# A nanobody against a Bacillus S-layer homology domain

The surface covered by this nanobody was made largely of loops, with a few helical residues among them. It belonged to an S-layer homology domain-containing protein from the Bacillus cereus group.

Here is the target: MTGSKLNVYGDGRFGFGDNVTRGQVALLISRYLNLGDVQGSPMFTDTKGDMFEKDIEKVGCMGIMVGDGTGEFRPKDTLTRYEMAAVMKKAFNLETQSNENYVDVPKEHWPYDYTRILYGNKISIGVGKGKFAGDAVVKREQYVQFLYNQMIRKA

And here is the starting nanobody: QVQLQESGGGLVQAGGSLRLSCAASGTIISSLIIGWYRQAPGKQREWVAGIDRDGKPTYADFVKGRFTISRDNAKNTVFLQMNSLKPEDTAVYYCNRDPDKDGIIFGPWGKGTQVTVSS

Computed backbone of the complex, before any changes:
């Protein structure tokens, strides 16, 4: 289960095909951006004692990952590829580079602008045939690929 | 707390109709953007239809002309009228608050309501 090419974060684990959790996304984004410590009352009602508690507070404070509107972050839940597109846009301040989009994203659906931004910035490799498959749960290798594509475009 | 509850599923013959309900509590339904989604066994959840705060409906191509989404503010409920049902429409149907531009993500997914269309 270990693949050194996809083990970009050095923990010795590789979960090819495994779903990524919202807490794991928060960890990696917080570490990549080197976000600073936050002070004050906890932003979320369900993160005390979570292994990623501090990283979650950092991304929450920055508005990168803001939870579900009920006060919960849900650190152990998975997220969709559409939700990950929004995280990427916010974390890296991505801007529209093209009017083109993946063929399976309806224009009136809420993620349209987020996926268009990913398309134009070449952040997502898609799932073939011009499709994004945005309702699918994000797999660990897809998340790693999103971050890798962001890293190389800044180079 | 905002909660959404699905109901109205059941067994129906092909060509038949069902009406699903998405009842809200803890908020006024018109303050939300509501989406209907479905998940068949072994498939990923997929968007079916949506209704925005102004009541404007949107539909996925595979249901256009057969399904109608509507909102009844007095009942605090969004409905999905499903006509001309096909065996391919067999799935668990979910409603949820769609994410918005202010960064709020999906609400928690409920148990859904099973729709089974027999041939």
């Amino acid at each position: 289960m270990t693949g050194s090419k996809l083990n970009v974060y050095g923990d010795g684990r590789f979960g090819f095909g495994d779903n990524v959790t919202r807490g794991q996304v928060a960890l990696l984004i917080s570490r990549y951006l080197n976000l600073g410590d936050v002070q004050g009352s906890p932003m979320f009602t369900d993160t005390k004692g979570d292994m990623f508690e501090k990283d979650i507070e950092k991304v929450g404070c920055m508005g990168i990952m803001v939870g579900d509107g009920t006060g919960e972050f849900r650190p152990k839940d998975t997220l969709t590829r559409y939700e990950m597109a929004a995280v990427m846009k916010k974390a890296f301040n991505l801007e529209t580079q093209s009017n083109e989009n993946y063929v399976d994203v309806p224009k009136e659906h809420w993620p349209y602008d987020y996926t268009r931004i990913l398309y134009g910035n070449k952040i997502s490799i898609g799932v073939g045939k011009g499709k994004f498959a945005g309702d699918a749960v994000v797999k660990r290798e897809q998340y790693v690929q999103f971050l890798y594509n962001q890293m190389i475009r800044k180079a | 707390q905002v909660q959404l509850q699905e109901s109205g599923g059941g067994l129906v013959q092909a060509g038949g109709s069902l009406r699903l309900s998405c009842a809200a509590s803890g908020t006024i339904i018109s303050s939300l953007i509501i989406g209907w989604y479905r998940q068949a066994p072994g498939k990923q959840r997929e968007w079916v239809a949506g209704i925005d705060r102004d009541g404007k409906p949107t539909y996925a191509d595979f249901v256009k002309g057969r399904f109608t989404i509507s909102r009844d503010n007095a009942k605090n409920t969004v409905f999905l009228q499903m006509n001309s049902l096909k065996p391919e429409d067999t799935a668990v149907y979910y409603c949820n608050r769609d994410p918005d531009k202010d960064g709020i993500i999906f609400g928690p997914w409920g148990k859904g309501t099973q729709v089974t269309v027999s041939s």

Numbering runs sequentially along each chain, rather than by an antibody convention. Every structure and outcome here was computed, and judgments about binding rest on predicted interface quality, with no experiment behind them.

At the start, the binder's CDR3 lay across the target's G67 to G69 loop, its R74 and W110, and the helical residues R22 and E83. CDR2 met the target's E108, while the framework reached the target's P106, H109, D135 and A136. We compared each mutant with the running best, beginning with this design.

## 1. P99→F

We begin in CDR3, where the binder's P99 rested against the target's W110 and was swapped for phenylalanine. The mutant underperformed in silico. It could not be placed reliably on the target, so we had no new contacts to read. Aromatic rings can pair well, but this one may have cost the loop the backbone restraint that proline supplies.

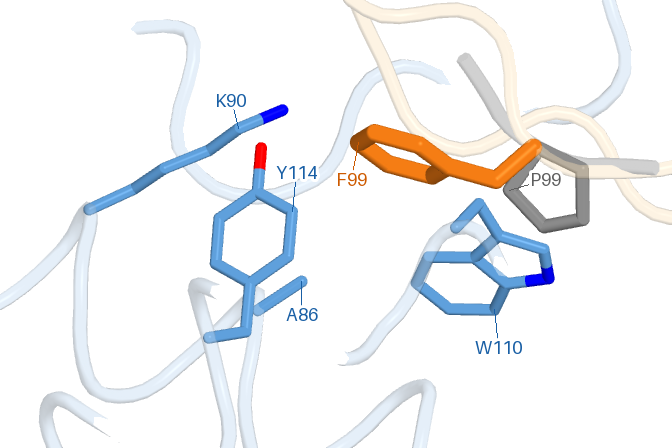
P99→F with the target's A86, K90, W110 and Y114; in the close-ups, the old side chain is gray, the new one orange and target residues blue. The close-ups each come from a single predicted structure, whose polar contacts are dashed; only those that persist from model to model count as bonds in the text.

## 2. K56→W

In CDR2, the binder's K56 formed a salt bridge with the target's E108. With tryptophan there, predicted affinity was about the same, and the running best stood. The new ring found no lasting contact with the target. Since the charge pair went at little cost, it was probably contributing little.

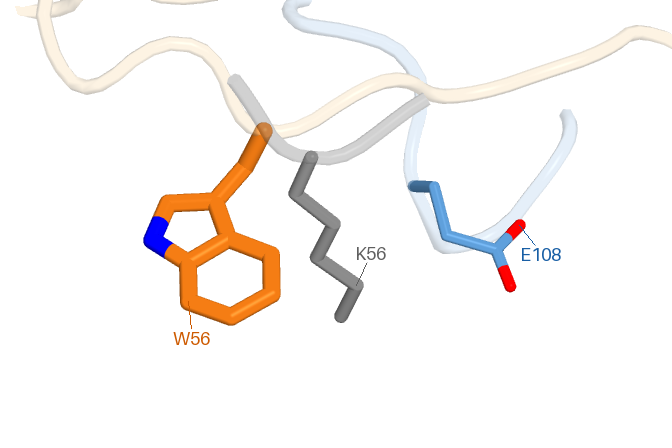
K56→W beside the target's E108.

## 3. P99→A

This swap replaced the binder's proline, lying against the target's W110, with alanine. Predicted affinity fell, and the binding arrangement became uncertain. Alanine is too small for crowding to be a likely cause, which pointed toward the loss of proline's ring itself.

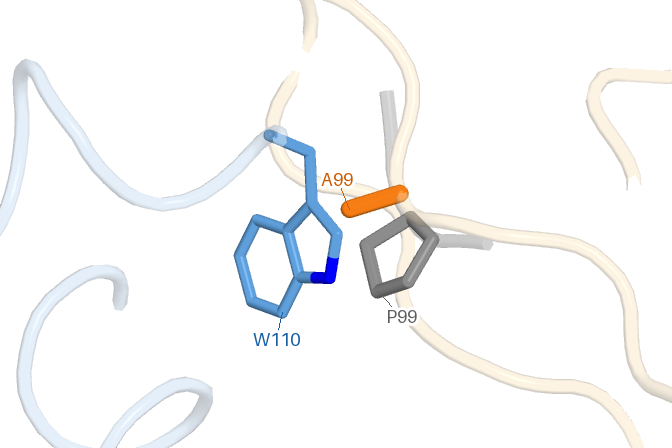
P99→A with the target's W110, the mutant overlaid on the earlier design's pose.

## 4. G103→R

The binder's G103, in CDR3, only grazed the target's V66, G67 and K90. Arginine here was computed to be unfavorable, and no dependable complex emerged. The loop may have needed glycine's backbone freedom, or a long positive side chain may have sat poorly near the target's K90. One swap could not separate those explanations.

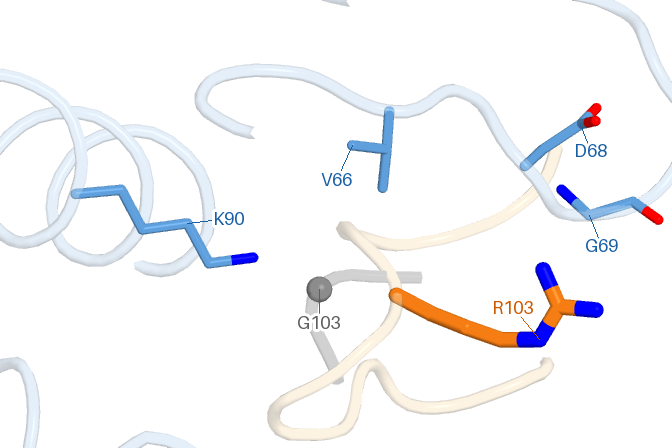
G103→R with the target's V66, D68, G69 and K90.

## 5. P99→V

Next, valine took the place of the binder's P99, the neighbor of the target's W110. This was expected to reduce affinity, and again the nanobody had no well-defined placement. Valine is nonpolar and close to proline in size, so a greasy side chain of suitable bulk was apparently not enough.

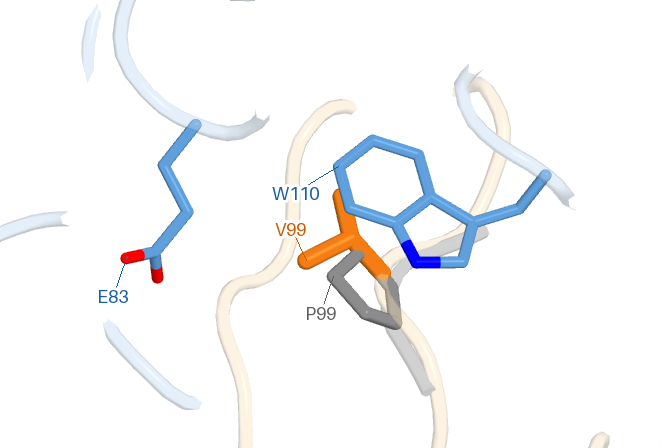
P99→V with the target's E83 and W110.

## 6. F106→S

The binder's F106, in CDR3, leaned on the target's E83 and W110, while its backbone hydrogen-bonded to the target's R74. The serine mutant outperformed the start in silico and became the running best.

Serine gave up the ring's packing and kept the bond to R74, while both its backbone and its side chain now bonded to E83. The framework contacts shifted too. The binder's V2, Y37 and W47 picked up the target's T70, H109 and E108, respectively, while its Q44 left the target's A136 and its W47 lost a backbone bond to the target's D135. The gain may have come from this reseating and the added backbone bond.

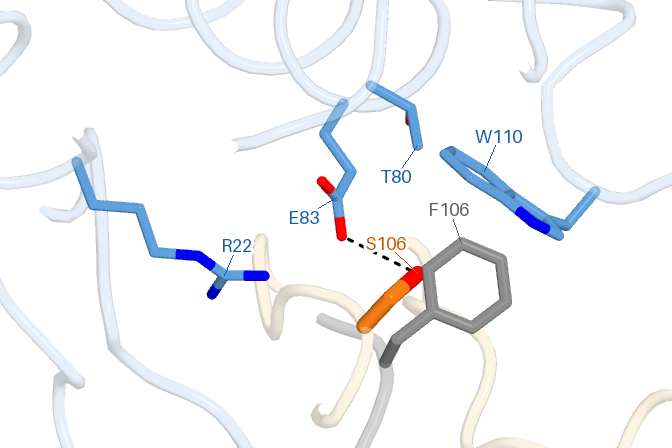
F106→S with the target's R22, T80, E83 and W110.

## 7. P99→G

Now carrying S106, the binder had its P99, still against the target's W110, swapped for glycine. Predicted affinity fell sharply, and the model offered no trustworthy complex. Glycine removes the contact surface and makes the backbone especially flexible, so the result fitted the idea that this loop needed restraint.

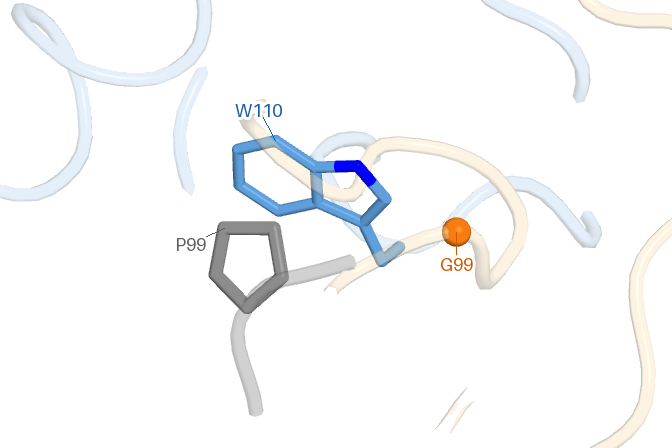
P99→G with the target's W110, the mutant overlaid on the earlier design's pose.

## 8. P99→D

Aspartate put a negative charge where the binder's proline met the target's W110. The mutant underperformed the running best in silico, with its position on the target unresolved. Charge may have suited that spot poorly, but large, small and nonpolar replacements had all lost ground too. The simplest shared explanation was the missing proline ring.

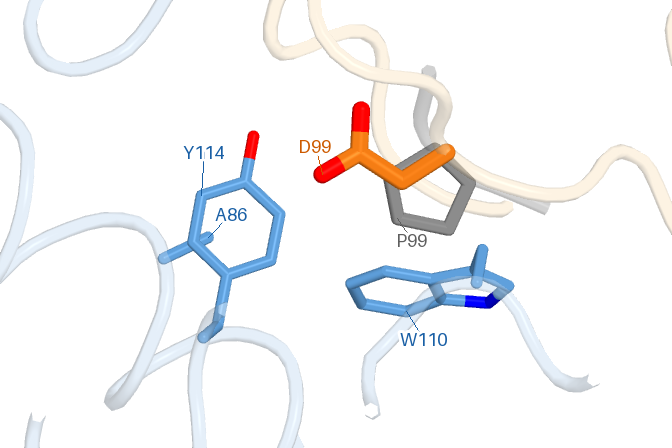
P99→D with the target's A86, W110 and Y114.

## 9. G107→N

The binder's G107, in CDR3, brushed the target's R74 and was changed to asparagine. The swap was computed to be roughly neutral and was not kept. Asparagine made equally faint contact, although the binder's I105 now also reached R74. There seemed to be room for a side chain here, but little for it to gain.

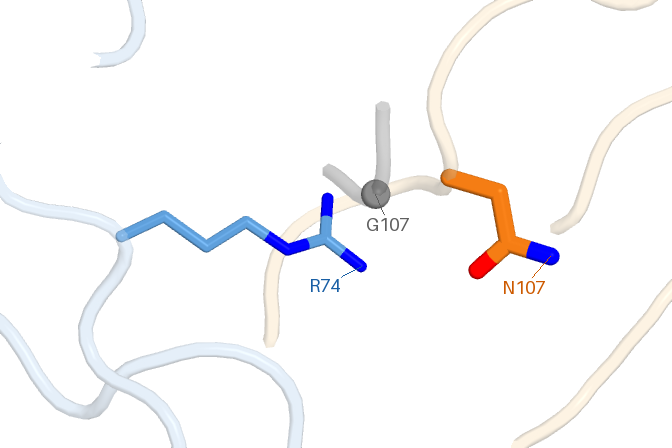
G107→N beside the target's R74.

## 10. R97→F

In the running best, the binder's R97, in CDR3, formed a salt bridge with the target's D68 while sitting near the like charge of the target's R74. Phenylalanine was expected to reduce affinity greatly. The mutant had no credible docked arrangement. Any relief from repulsion was presumably outweighed by losing arginine's polar reach toward the D68 loop, or its role in shaping CDR3.

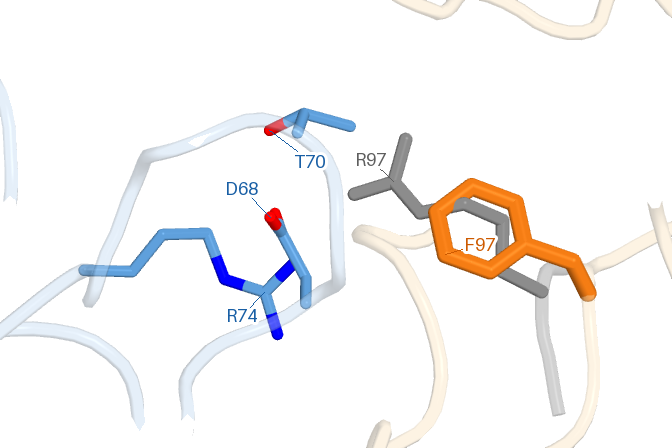
R97→F with the target's D68, T70 and R74.

## 11. T58→S

Back in CDR2, the binder's T58 lay against the target's E108 and was trimmed to serine. Predicted affinity held about level, and threonine stayed. Serine maintained the same contact, suggesting that threonine's extra methyl group did little work.

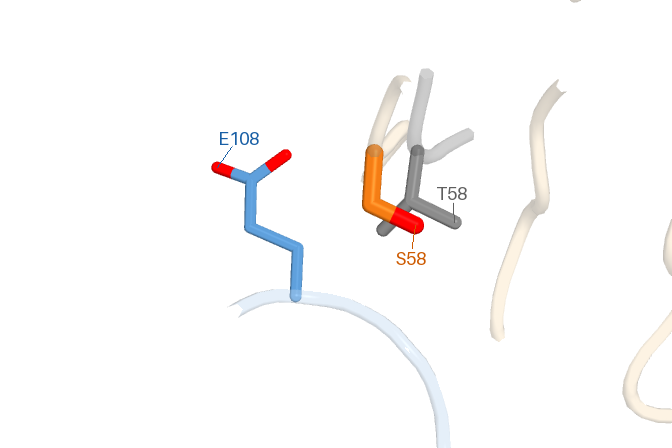
T58→S beside the target's E108.

## 12. S106→V

The binder's S106 bonded through its backbone to the target's R74 and E83, and through its hydroxyl to E83. The valine mutant performed about equally in silico, so serine remained. Valine preserved the backbone bonds and traded the hydroxyl bond for packing against E83 and the target's W110. Serine's hydroxyl was evidently replaceable, and the backbone bonds looked like the common thread.

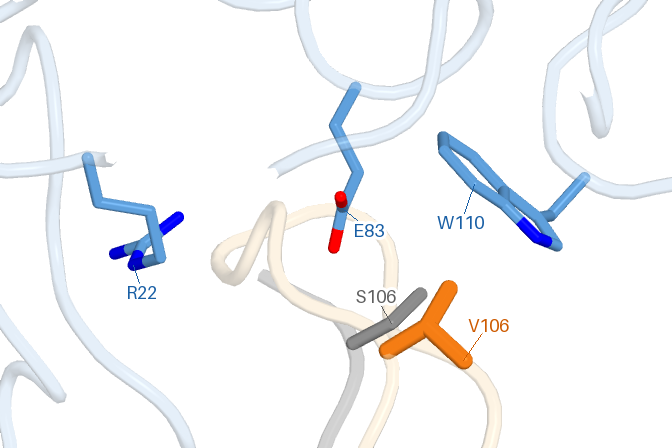
S106→V with the target's R22, E83 and W110.

## 13. P108→A

Near the end of CDR3, the binder's P108 sat against the target's R74. Alanine here was computed to be strongly unfavorable, leaving the complex poorly defined. This proline may have both offered a surface to the arginine and steadied the backbone leaving the loop.

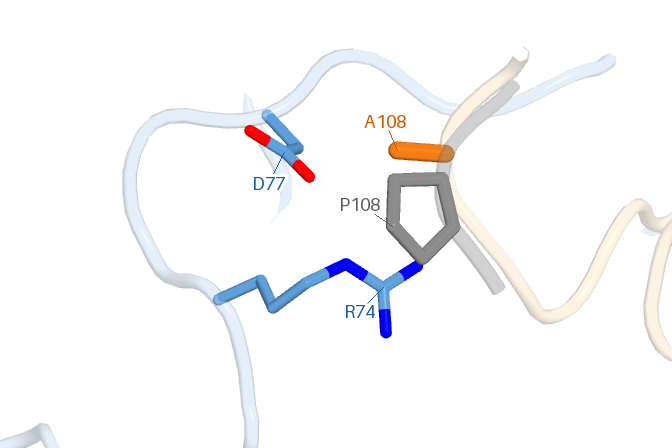
P108→A with the target's R74 and D77, the mutant overlaid on the earlier design's pose.

## 14. D98→I

The binder's D98, in CDR3, touched the target's W110 and was swapped for isoleucine. No appreciable change in affinity was predicted, and the swap was set aside. Isoleucine met the same tryptophan. With an acid and a hydrocarbon serving about equally, this contact appeared undemanding in its chemistry.

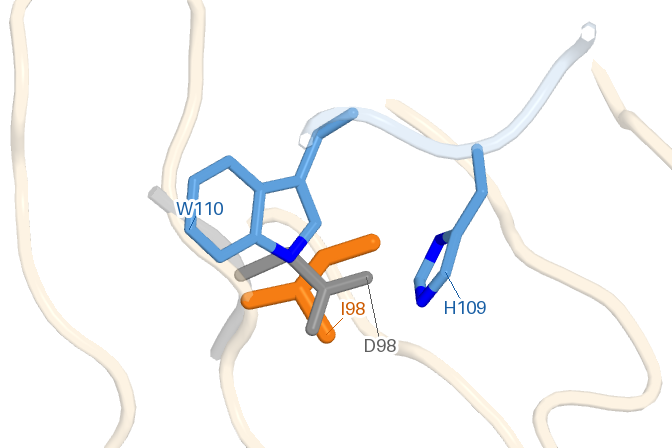
D98→I with the target's H109 and W110.

## 15. T58→K

Lysine brought a positive charge to the binder's position 58, where threonine touched the target's E108. The mutant matched the running best in silico without displacing it. Lysine lay against E108 but formed no salt bridge. Together with the swap at the binder's K56, this suggested that CDR2 had little to gain from pairing with that charge.

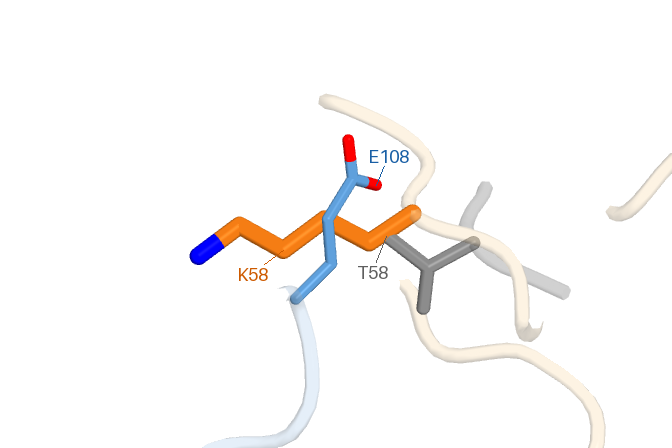
T58→K beside the target's E108.

## 16. S106→T

Threonine added a methyl group to the binder's S106, whose backbone held the target's R74 and E83 and whose hydroxyl also engaged E83. Predicted affinity was essentially unchanged, and serine was retained. Threonine reproduced all those bonds, which probably explained the tie.

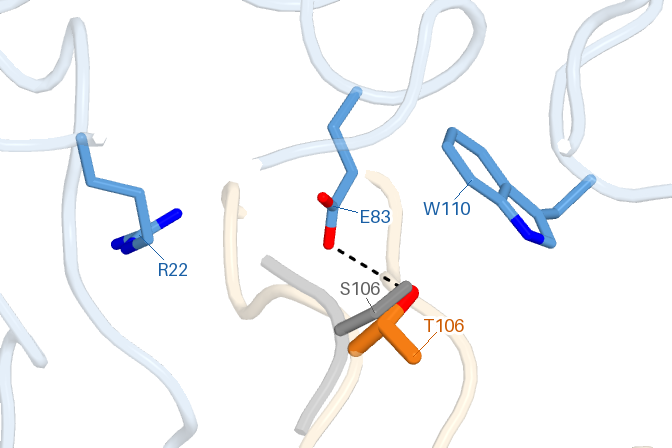
S106→T with the target's R22, E83 and W110.

## 17. I105→L

The binder's I105, in CDR3, nestled against the target's R22, G67 and D68, with a backbone-to-backbone hydrogen bond to G67. With leucine, predicted affinity rose, and this mutant became the running best, carrying both L105 and S106.

Leucine kept the contacts with R22 and G67, including the backbone bond, but reached the target's E83 instead of D68. The neighboring S106 of the binder now also showed a backbone bond to R22. Leucine branches farther from the backbone than isoleucine, and that shape probably fitted better against the nonpolar stems of R22 and E83.

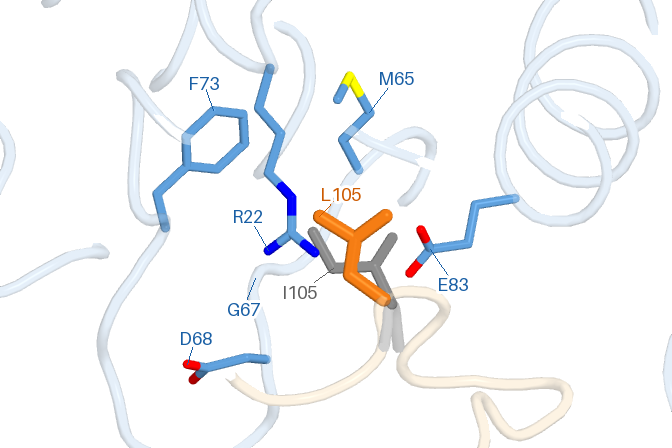
I105→L with the target's R22, M65, G67, D68, F73 and E83.

## 18. S106→Y

The binder's S106 now bonded through its backbone to the target's R22, R74 and E83, and through its side chain to E83. Tyrosine in its place was expected to enhance affinity greatly, and the mutant became the running best.

The backbone bonds all survived. The side-chain bond to E83 gave way to ring packing against E83 and the target's W110, plus a hydrogen bond to W110. Phenylalanine had packed against those same residues at the start, so an aromatic ring alone seemed insufficient. Tyrosine probably succeeded by combining packing, a polar tip and the backbone bonds. It was tested only alongside the binder's L105, however, which may have helped it fit.

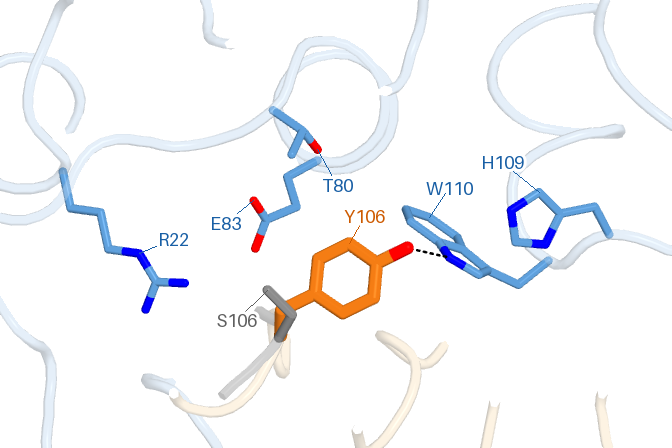
S106→Y with the target's R22, T80, E83, H109 and W110.

## What this target wanted

That last mutant was the best overall. It differed from the start by I105→L/F106→Y, far outperformed it in silico, and had a confidently predicted interface.

Here is the final sequence: QVQLQESGGGLVQAGGSLRLSCAASGTIISSLIIGWYRQAPGKQREWVAGIDRDGKPTYADFVKGRFTISRDNAKNTVFLQMNSLKPEDTAVYYCNRDPDKDGILYGPWGKGTQVTVSS

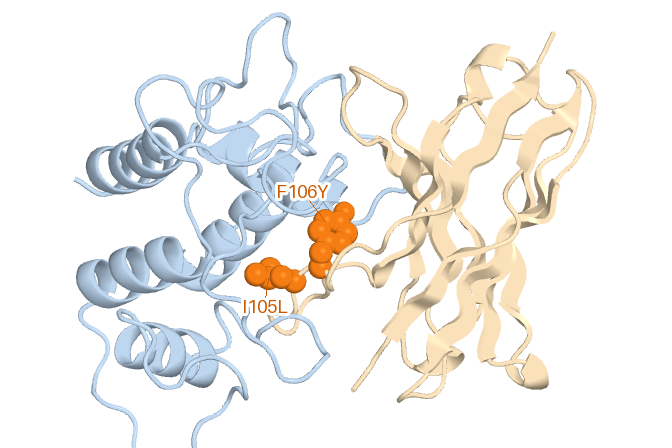
The whole final complex, with the target pale blue, the binder pale orange and side chains that differ from the start shown as orange spheres.

The predictions favored an interface carried by CDR3, with much of the hydrogen bonding done by its backbone. In the final model, the binder's G103 and L105 paired with the backbone of the target's V66 and G67. The backbone of the binder's Y106 engaged the target's R22, R74 and E83, and that of its G107 also held R74. Among side chains, the predictions preferred leucine at binder position 105, against the target's R22 and E83, and an aromatic ring with a hydroxyl at 106, reaching the target's W110.

They also favored keeping the binder's P99 against the target's W110 and its P108 against the target's R74, along with its G103 and R97. That arginine ended up against the target's G69 without its earlier salt bridge, so its value may have gone beyond charge pairing. Binder positions 56, 58, 98 and 107 tolerated the swaps tried but offered no predicted gain.

The changes to avoid, by these predictions, were replacing either proline, putting a long positive side chain at binder position 103, and trading the binder's R97 for a nonpolar ring.